# Design review: a nanobody against Pseudomonas glutaredoxin

Target, glutaredoxin from Pseudomonas: MKITLVKKVLADGQDCAKCKDVQRLLERGGHLQRIDRVMVADERNPASAGWMVAQHYGVDTAPFFVVRHDDGSEQVYTVFHEFLHQVLEAQ

Starting nanobody, numbered sequentially rather than by an antibody scheme: QLQLVESGGGLVQAGGSLRLSCTASGSAKGMGWFRQGPGKEREFVAYIVVSSGRTYYADSVKGRFTISRDNAKNTLYLQMNSLKSEDTAVYYCAALDFSNRDDGVVWGKGTRVTVSS

Here is the predicted structure of the unmutated complex.
Amino acid sequence: MKITLVKKVLADGQDCAKCKDVQRLLERGGHLQRIDRVMVADERNPASAGWMVAQHYGVDTAPFFVVRHDDGSEQVYTVFHEFLHQVLEAQ
Amino acid sequence: QLQLVESGGGLVQAGGSLRLSCTASGSAKGMGWFRQGPGKEREFVAYIVVSSGRTYYADSVKGRFTISRDNAKNTLYLQMNSLKSEDTAVYYCAALDFSNRDDGVVWGKGTRVTVSS
């Protein structure tokens, strides 16, 4: 299982507020090492990798998670509470 | 490592047409085209989701450009019609490949398109 976190960076160079909150919650819960890849959607760079991923899945919010399983199946989580319970705490 | 090679760029008159190709060395989850005009930042042009065939276009190219893919050849195309001088740019192929340990996105070297008036 591989977990990709996609964060948004605002035009001022700061992570979006929800992205900061999710980062902090992952740290407090000891889950940061479960994240295999972080990709950034930069508001001033439409060629940034996180933007391409968001477009690929039709996602218009940040942060979000892409969970890829060994059989090639994927799930996208745009609600942190669901990701936490269904992915992180289910193991 | 997935590699992308663009071709088909050149000089074309305004109102003309041009077809770009991008050959991938392997499979990808999705592929797209980006461009960088003189003195500008790289911008989105078009994207295709390989599994579903779903496409997305920048507003500036809708109705004029068509993205497509030949799955058997691992080749991405961009058909550009009704070209304008503002379409002058280096066009880059990009691919989304989550199986890659790097940043998950692979870029080509680009192909130049010049639209003369």

All structures and outcomes here were computed with a structural model and remain plausible but unmeasured predictions.

## Trial 1: F98R and V105P

According to the structural model, F98R with V105P decreased binding relative to the starting design, the initial baseline. In the binder's CDR3 loop, F98 had rested against target Y57 and R68, and V105 against target A49 and M52. The variant could not be placed reliably. Either the new charge or proline's backbone constraint may have disturbed this packing, and neither swap was kept.

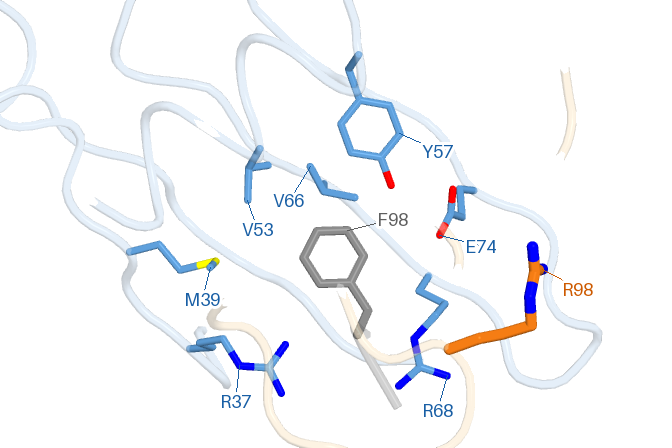
F98R overlaid on the earlier pose near target M39, Y57 and R68, with the old side chain gray, the new one orange and target residues blue. In every panel, a dashed line is a polar contact in that particular model; only those that persist from model to model count as bonds in the text.

## Trial 2: D102K

After D102K, the binder likely bound as before. This CDR3 residue only grazed target R37, whether acidic or basic, suggesting that its charge mattered little. Binder F98 gained packing against R37 without evident benefit, and the baseline stood.

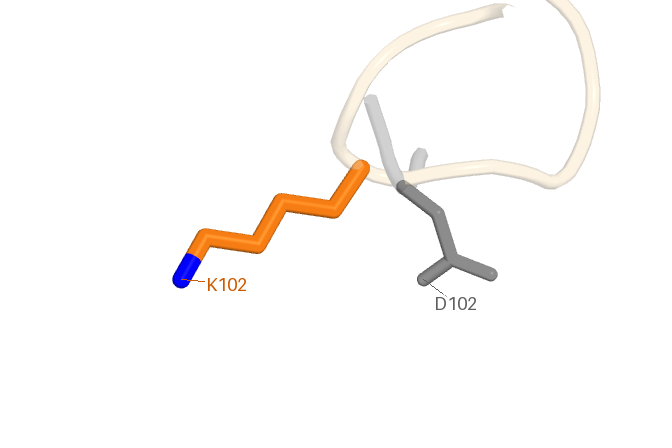
D102K, with no target residue close enough to be drawn.

## Trial 3: S99A and V105P

With S99A and V105P on the binder, predicted binding went down against the baseline. Binder S99 had merely brushed target R68, whereas V105 had lain against the target helix at A49 and M52. No dependable pose emerged, and the pair was dropped. Suspicion fell on the proline, shared with trial 1, though it was never tried alone.

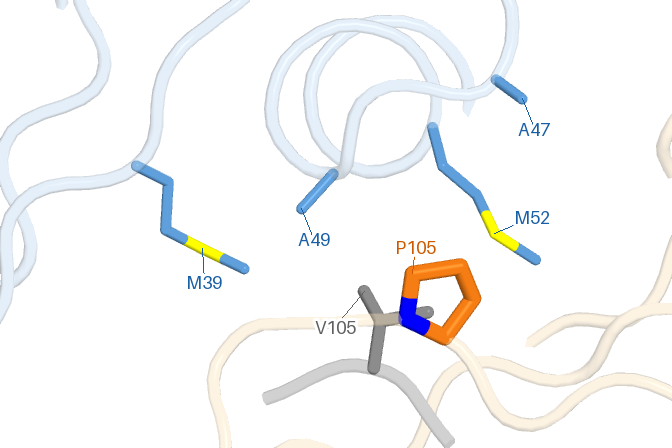
V105P beside target M39, A47, A49 and M52.

## Trial 4: F98L

When the binder took on F98L, its engagement with the target was likely preserved. Leucine kept the contact with target Y57, exchanged packing against R68 for V66, and made its backbone hydrogen bond to R37 instead of R68. Binder K29 also gained a hydrogen bond to the backbone of target G72. An aromatic ring thus seemed dispensable at 98, but the baseline was unchanged.

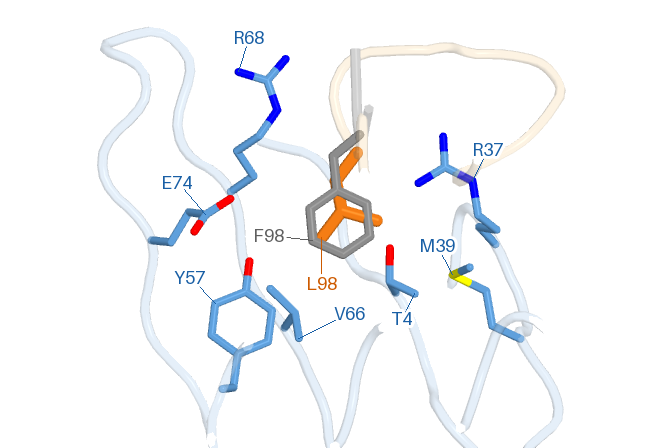
F98L among target R37, Y57, V66 and R68.

## Trial 5: L96R and S99D

Here L96R with S99D sharply lowered predicted binding. Binder L96, in CDR3, had packed against target H56, while S99 had scarcely reached target R68. The variant had no trustworthy pose and was discarded. Partly burying arginine's charge against the helix could have been costly, although the aspartate may also have contributed.

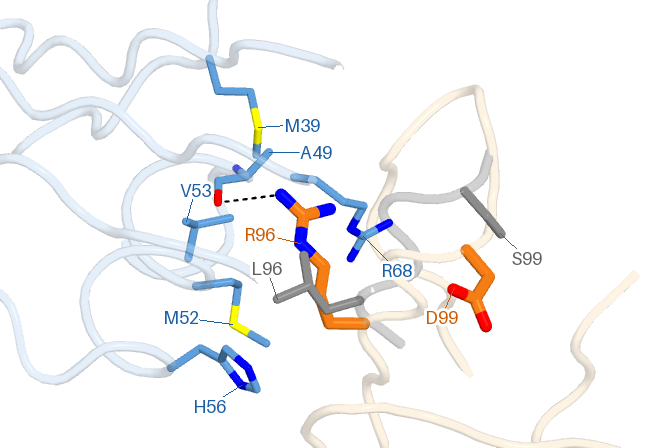
L96R and S99D with target M52, V53, H56 and R68.

## Trial 6: S99A

According to the structural model, S99A left binding unaffected. Alanine skimmed target R68 as serine had, so the hydroxyl appeared unnecessary. Binder A94 gained packing against target M52, and the backbone hydrogen bond to target R37 passed from binder N100 to R101. The swap was not retained, but its neutrality further implicated V105P in trial 3.

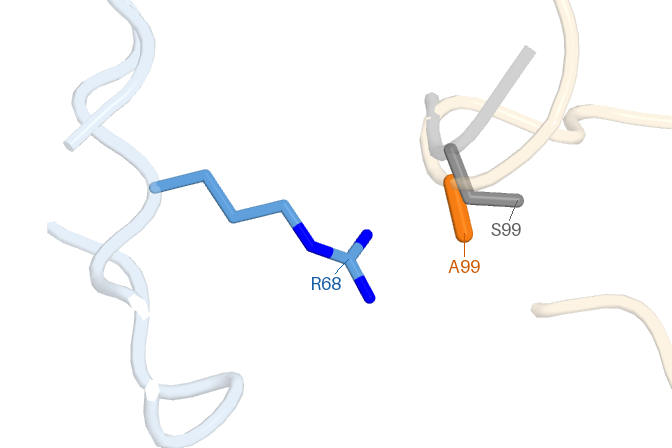
S99A beside target R68.

## Trial 7: L96F and S99R

After L96F and S99R, the binder likely bound far more loosely. The original residues had met target H56 and, faintly, R68, but the variant's placement was too uncertain to assign contacts. A rigid ring may have crowded H56, or the new arginine may have repelled R68. The pairing left both explanations open, and the baseline stayed.

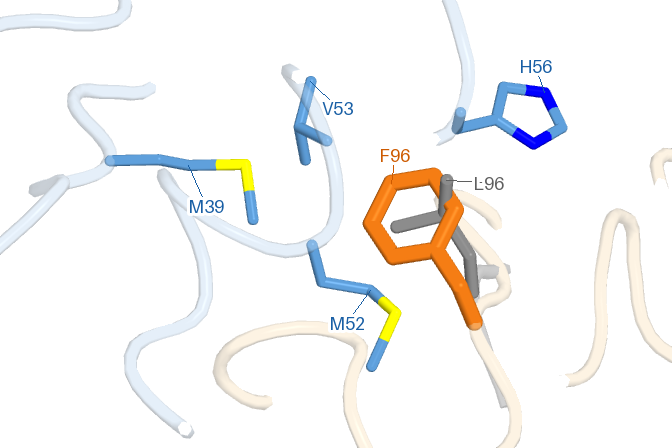
L96F near target M39, M52, V53 and H56.

## Trial 8: A28V and F98R

A28V and F98R on the binder sent predicted binding far below the baseline. Binder A28, in CDR1, had made no lasting target contact, whereas F98 had engaged target Y57 and R68. No convincing complex resulted, and both swaps were dropped. Arginine at 98 was again a suspect, though the branched valine could have altered CDR1's shape.

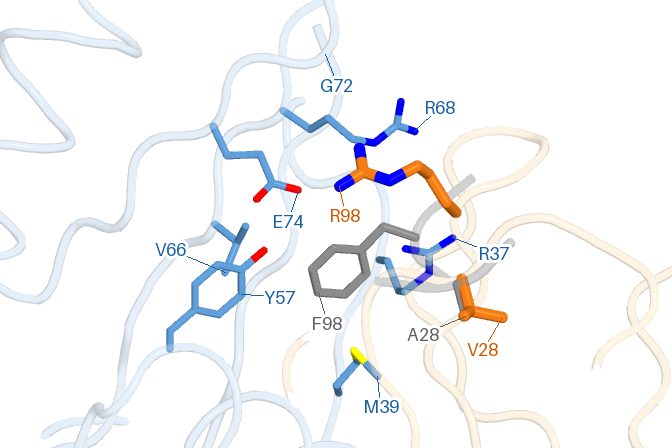
F98R and A28V overlaid on the earlier pose near target R37, Y57, R68 and E74.

## Trial 9: G30R

Here G30R greatly lowered predicted binding. This CDR1 glycine had lightly touched target H56, and the arginine variant could not be positioned with confidence. There may have been no room for a long, charged side chain, or the loop may have needed glycine's backbone freedom. G30 stayed.

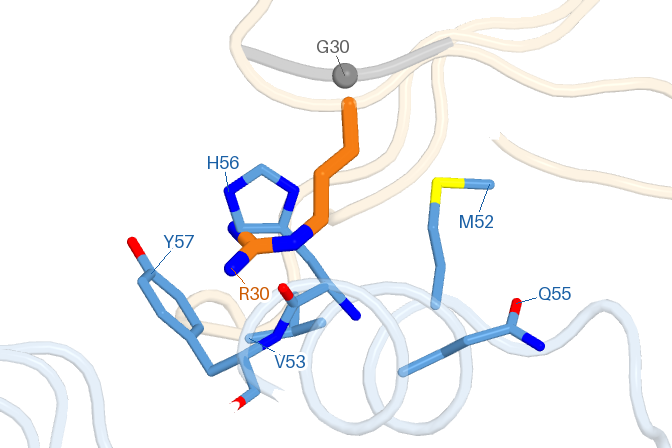
G30R overlaid on the earlier pose near target Q55, H56 and Y57.

## Trial 10: K29L

When the binder took on K29L, its predicted engagement was greatly enhanced. The CDR1 lysine had packed against target E74 and formed a salt bridge with it, while leucine leaned on target R68 instead. Exposed salt bridges often yield little because water already stabilizes both charges. Leucine may have suited the hydrocarbon stretch of R68 while removing a positive charge from its neighborhood. This variant became the baseline.

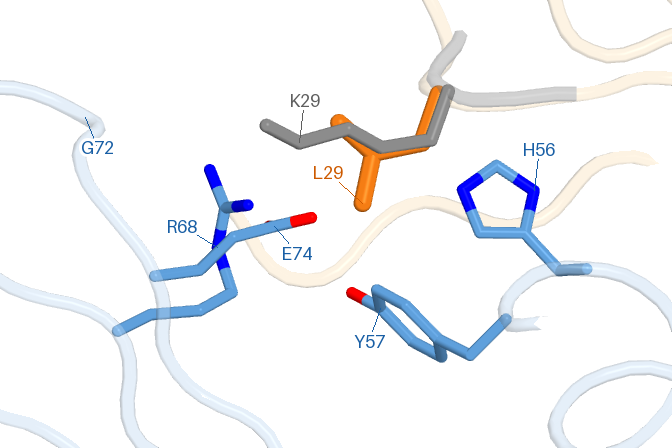
K29L with target H56, Y57, R68, G72 and E74.

## Trial 11: F98R

According to the structural model, F98R alone decreased binding severely. In the new baseline, binder F98 nestled among target M39, V53, Y57 and R68, but arginine gave no reliable pose and was rejected. This isolated a swap previously seen only in pairs. A largely nonpolar patch bordered by a target arginine was probably a poor home for another positive charge.

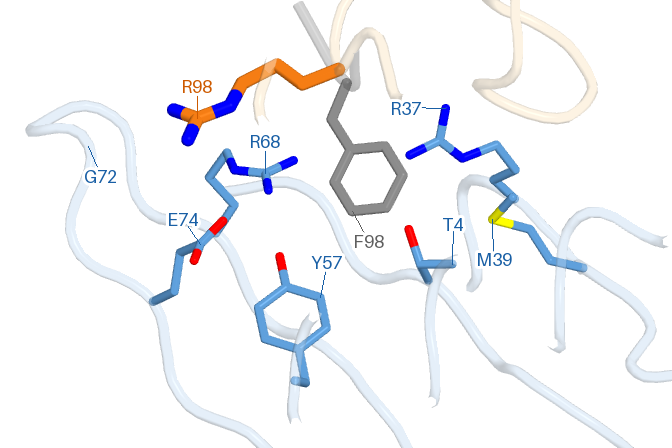
F98R among target R37, M39, Y57 and R68.

## Trial 12: F98S

After F98S, the binder likely bound much more loosely. No credible pose remained, so the baseline held. Small, polar serine probably could not cover target M39, V53, Y57 and R68 as the ring had. Alongside the leucine and arginine results, this suggested that position 98 needed hydrophobic bulk and that being uncharged was not enough.

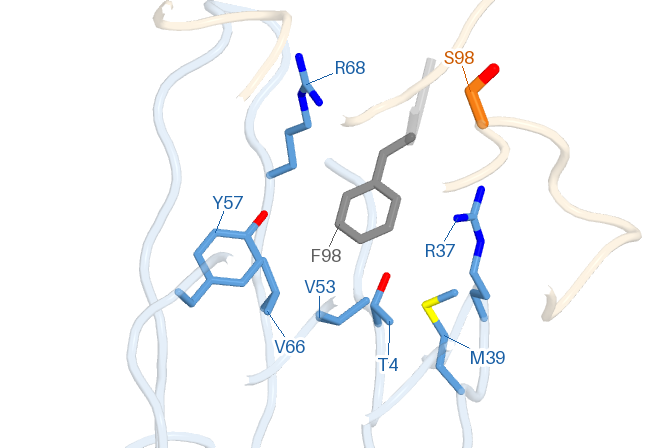
F98S among target M39, V53, Y57 and R68.

## Trial 13: A94K

With A94K on the binder, predicted binding was far down against the baseline. Alanine, at the base of CDR3, had only glanced target M52, yet the lysine variant had no dependable placement and was set aside. A faint contact need not mean spare room, and lysine may have crowded the target helix or disturbed the loop's footing.

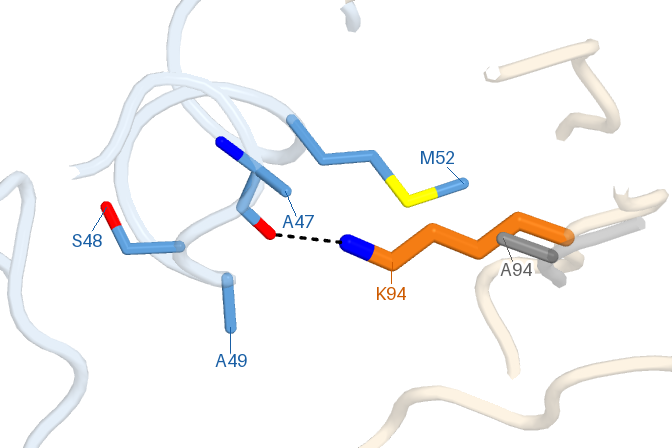
A94K near target A47, S48, A49 and M52.

## Trial 14: L29S

When the binder took on L29S, its engagement was likely impaired. Leucine's packing against target R68 gave way to a slight touch on target H56, and new packing between binder W107 and target M52 did not compensate. Since serine also lacked lysine's charge, leucine's nonpolar surface probably supplied part of the gain in trial 10. L29 was kept.

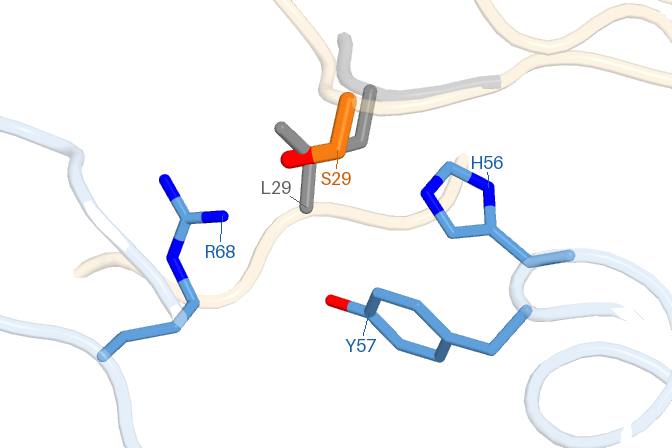
L29S beside target H56, Y57 and R68.

## Trial 15: L96Q and R101D

Here L96Q with R101D lowered predicted binding steeply. In CDR3, L96 had pressed against target H56, and R101 had just reached target R37. The variant's pose was unresolved, and it was dropped. Every replacement of L96 had now accompanied a large loss, suggesting that leucine fitted well, but each came with a second swap.

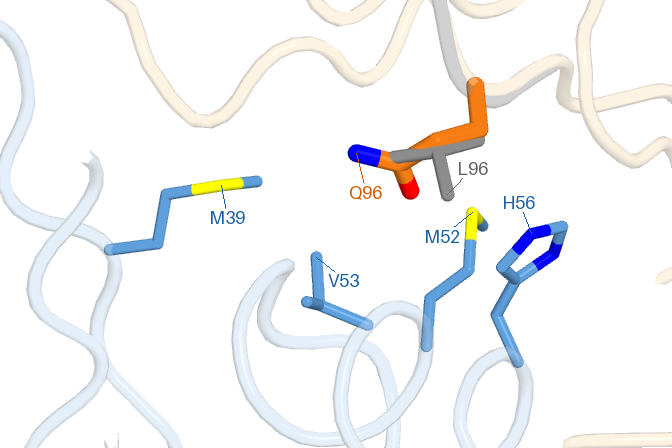
L96Q overlaid on the earlier pose near target M39, M52, V53 and H56.

## Trial 16: F98L and S99A

According to the structural model, F98L with S99A increased binding. Binder L98 retained packing against target M39, Y57 and R68, lost V53, and gained a backbone hydrogen bond to target R37. Position 99 had no stable target contact before or after.

Each swap alone had been about neutral while K29 was present. The gain may therefore have depended on their combination, on L29, or on both, and neither swap could take sole credit. Both entered the baseline.

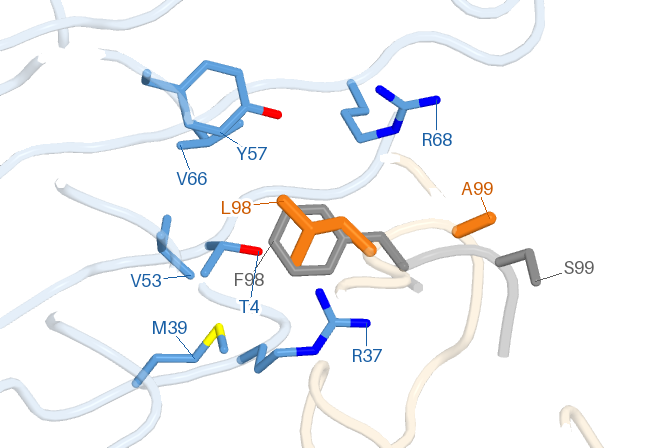
F98L and S99A with target R37, M39, V53, Y57 and R68.

## Trial 17: N100L

After N100L, the binder likely bound far more loosely. Neither residue at this CDR3 position held a steady target contact, while binder L96 and L98 gained packing against target V53 and V66, respectively. The contacts did not explain the loss. Asparagine may have supported the loop's shape or better tolerated exposure to water, and it was retained.

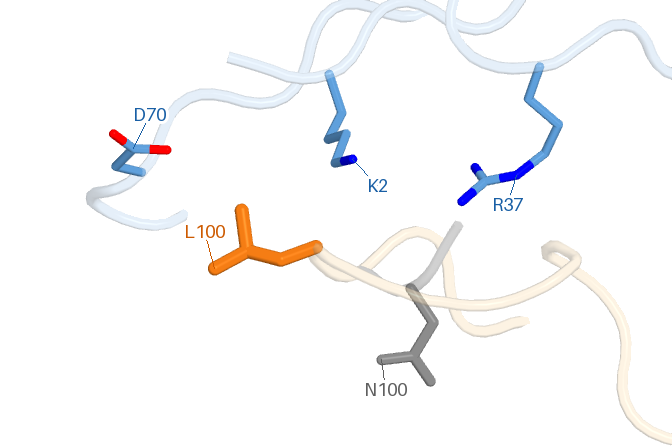
N100L near target K2, R37 and D70.

## The best design and what the target favored

The best design came from trial 16 and carried K29L, F98L and S99A. Its predicted binding was far better than the starting design's, although confidence in the modelled interface was only moderate.

Final sequence: QLQLVESGGGLVQAGGSLRLSCTASGSALGMGWFRQGPGKEREFVAYIVVSSGRTYYADSVKGRFTISRDNAKNTLYLQMNSLKSEDTAVYYCAALDLANRDDGVVWGKGTRVTVSS

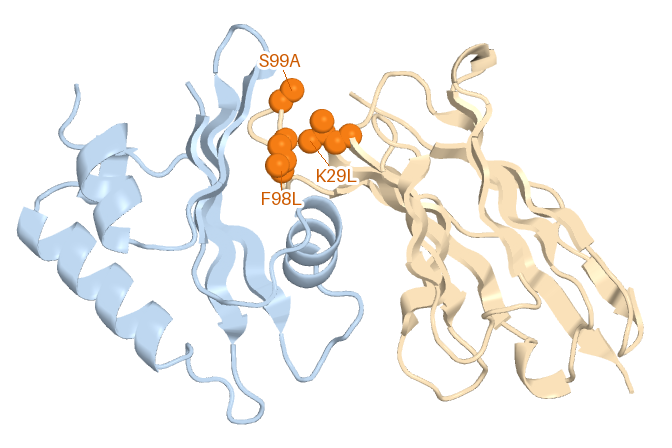
The final complex, with the target pale blue, the binder pale orange and side chains that differ from the start as orange spheres.

The predictions favored a largely hydrophobic surface over the target helix spanning A49 to Y57 and the adjoining loop. Binder F34 and R42 met target A47, while binder F34, Y47 and V105 covered target M52. Binder F44 and Y56 lay against target Q55, and binder Y47, V49 and L96 against target H56, with both tyrosines adding hydrogen bonds. Among these binder residues, only L96 and V105 were varied, always alongside another swap, so the case for keeping them aliphatic was suggestive.

The clearest preferences lay around target M39, Y57 and R68. There the predictions favored leucine over lysine or serine at binder position 29, and a substantial hydrophobic side chain at 98, best as leucine together with L29 and A99. They disfavored arginine or serine at 98, long basic residues in place of the small G30 and A94, leucine in place of N100, and probably proline at 105.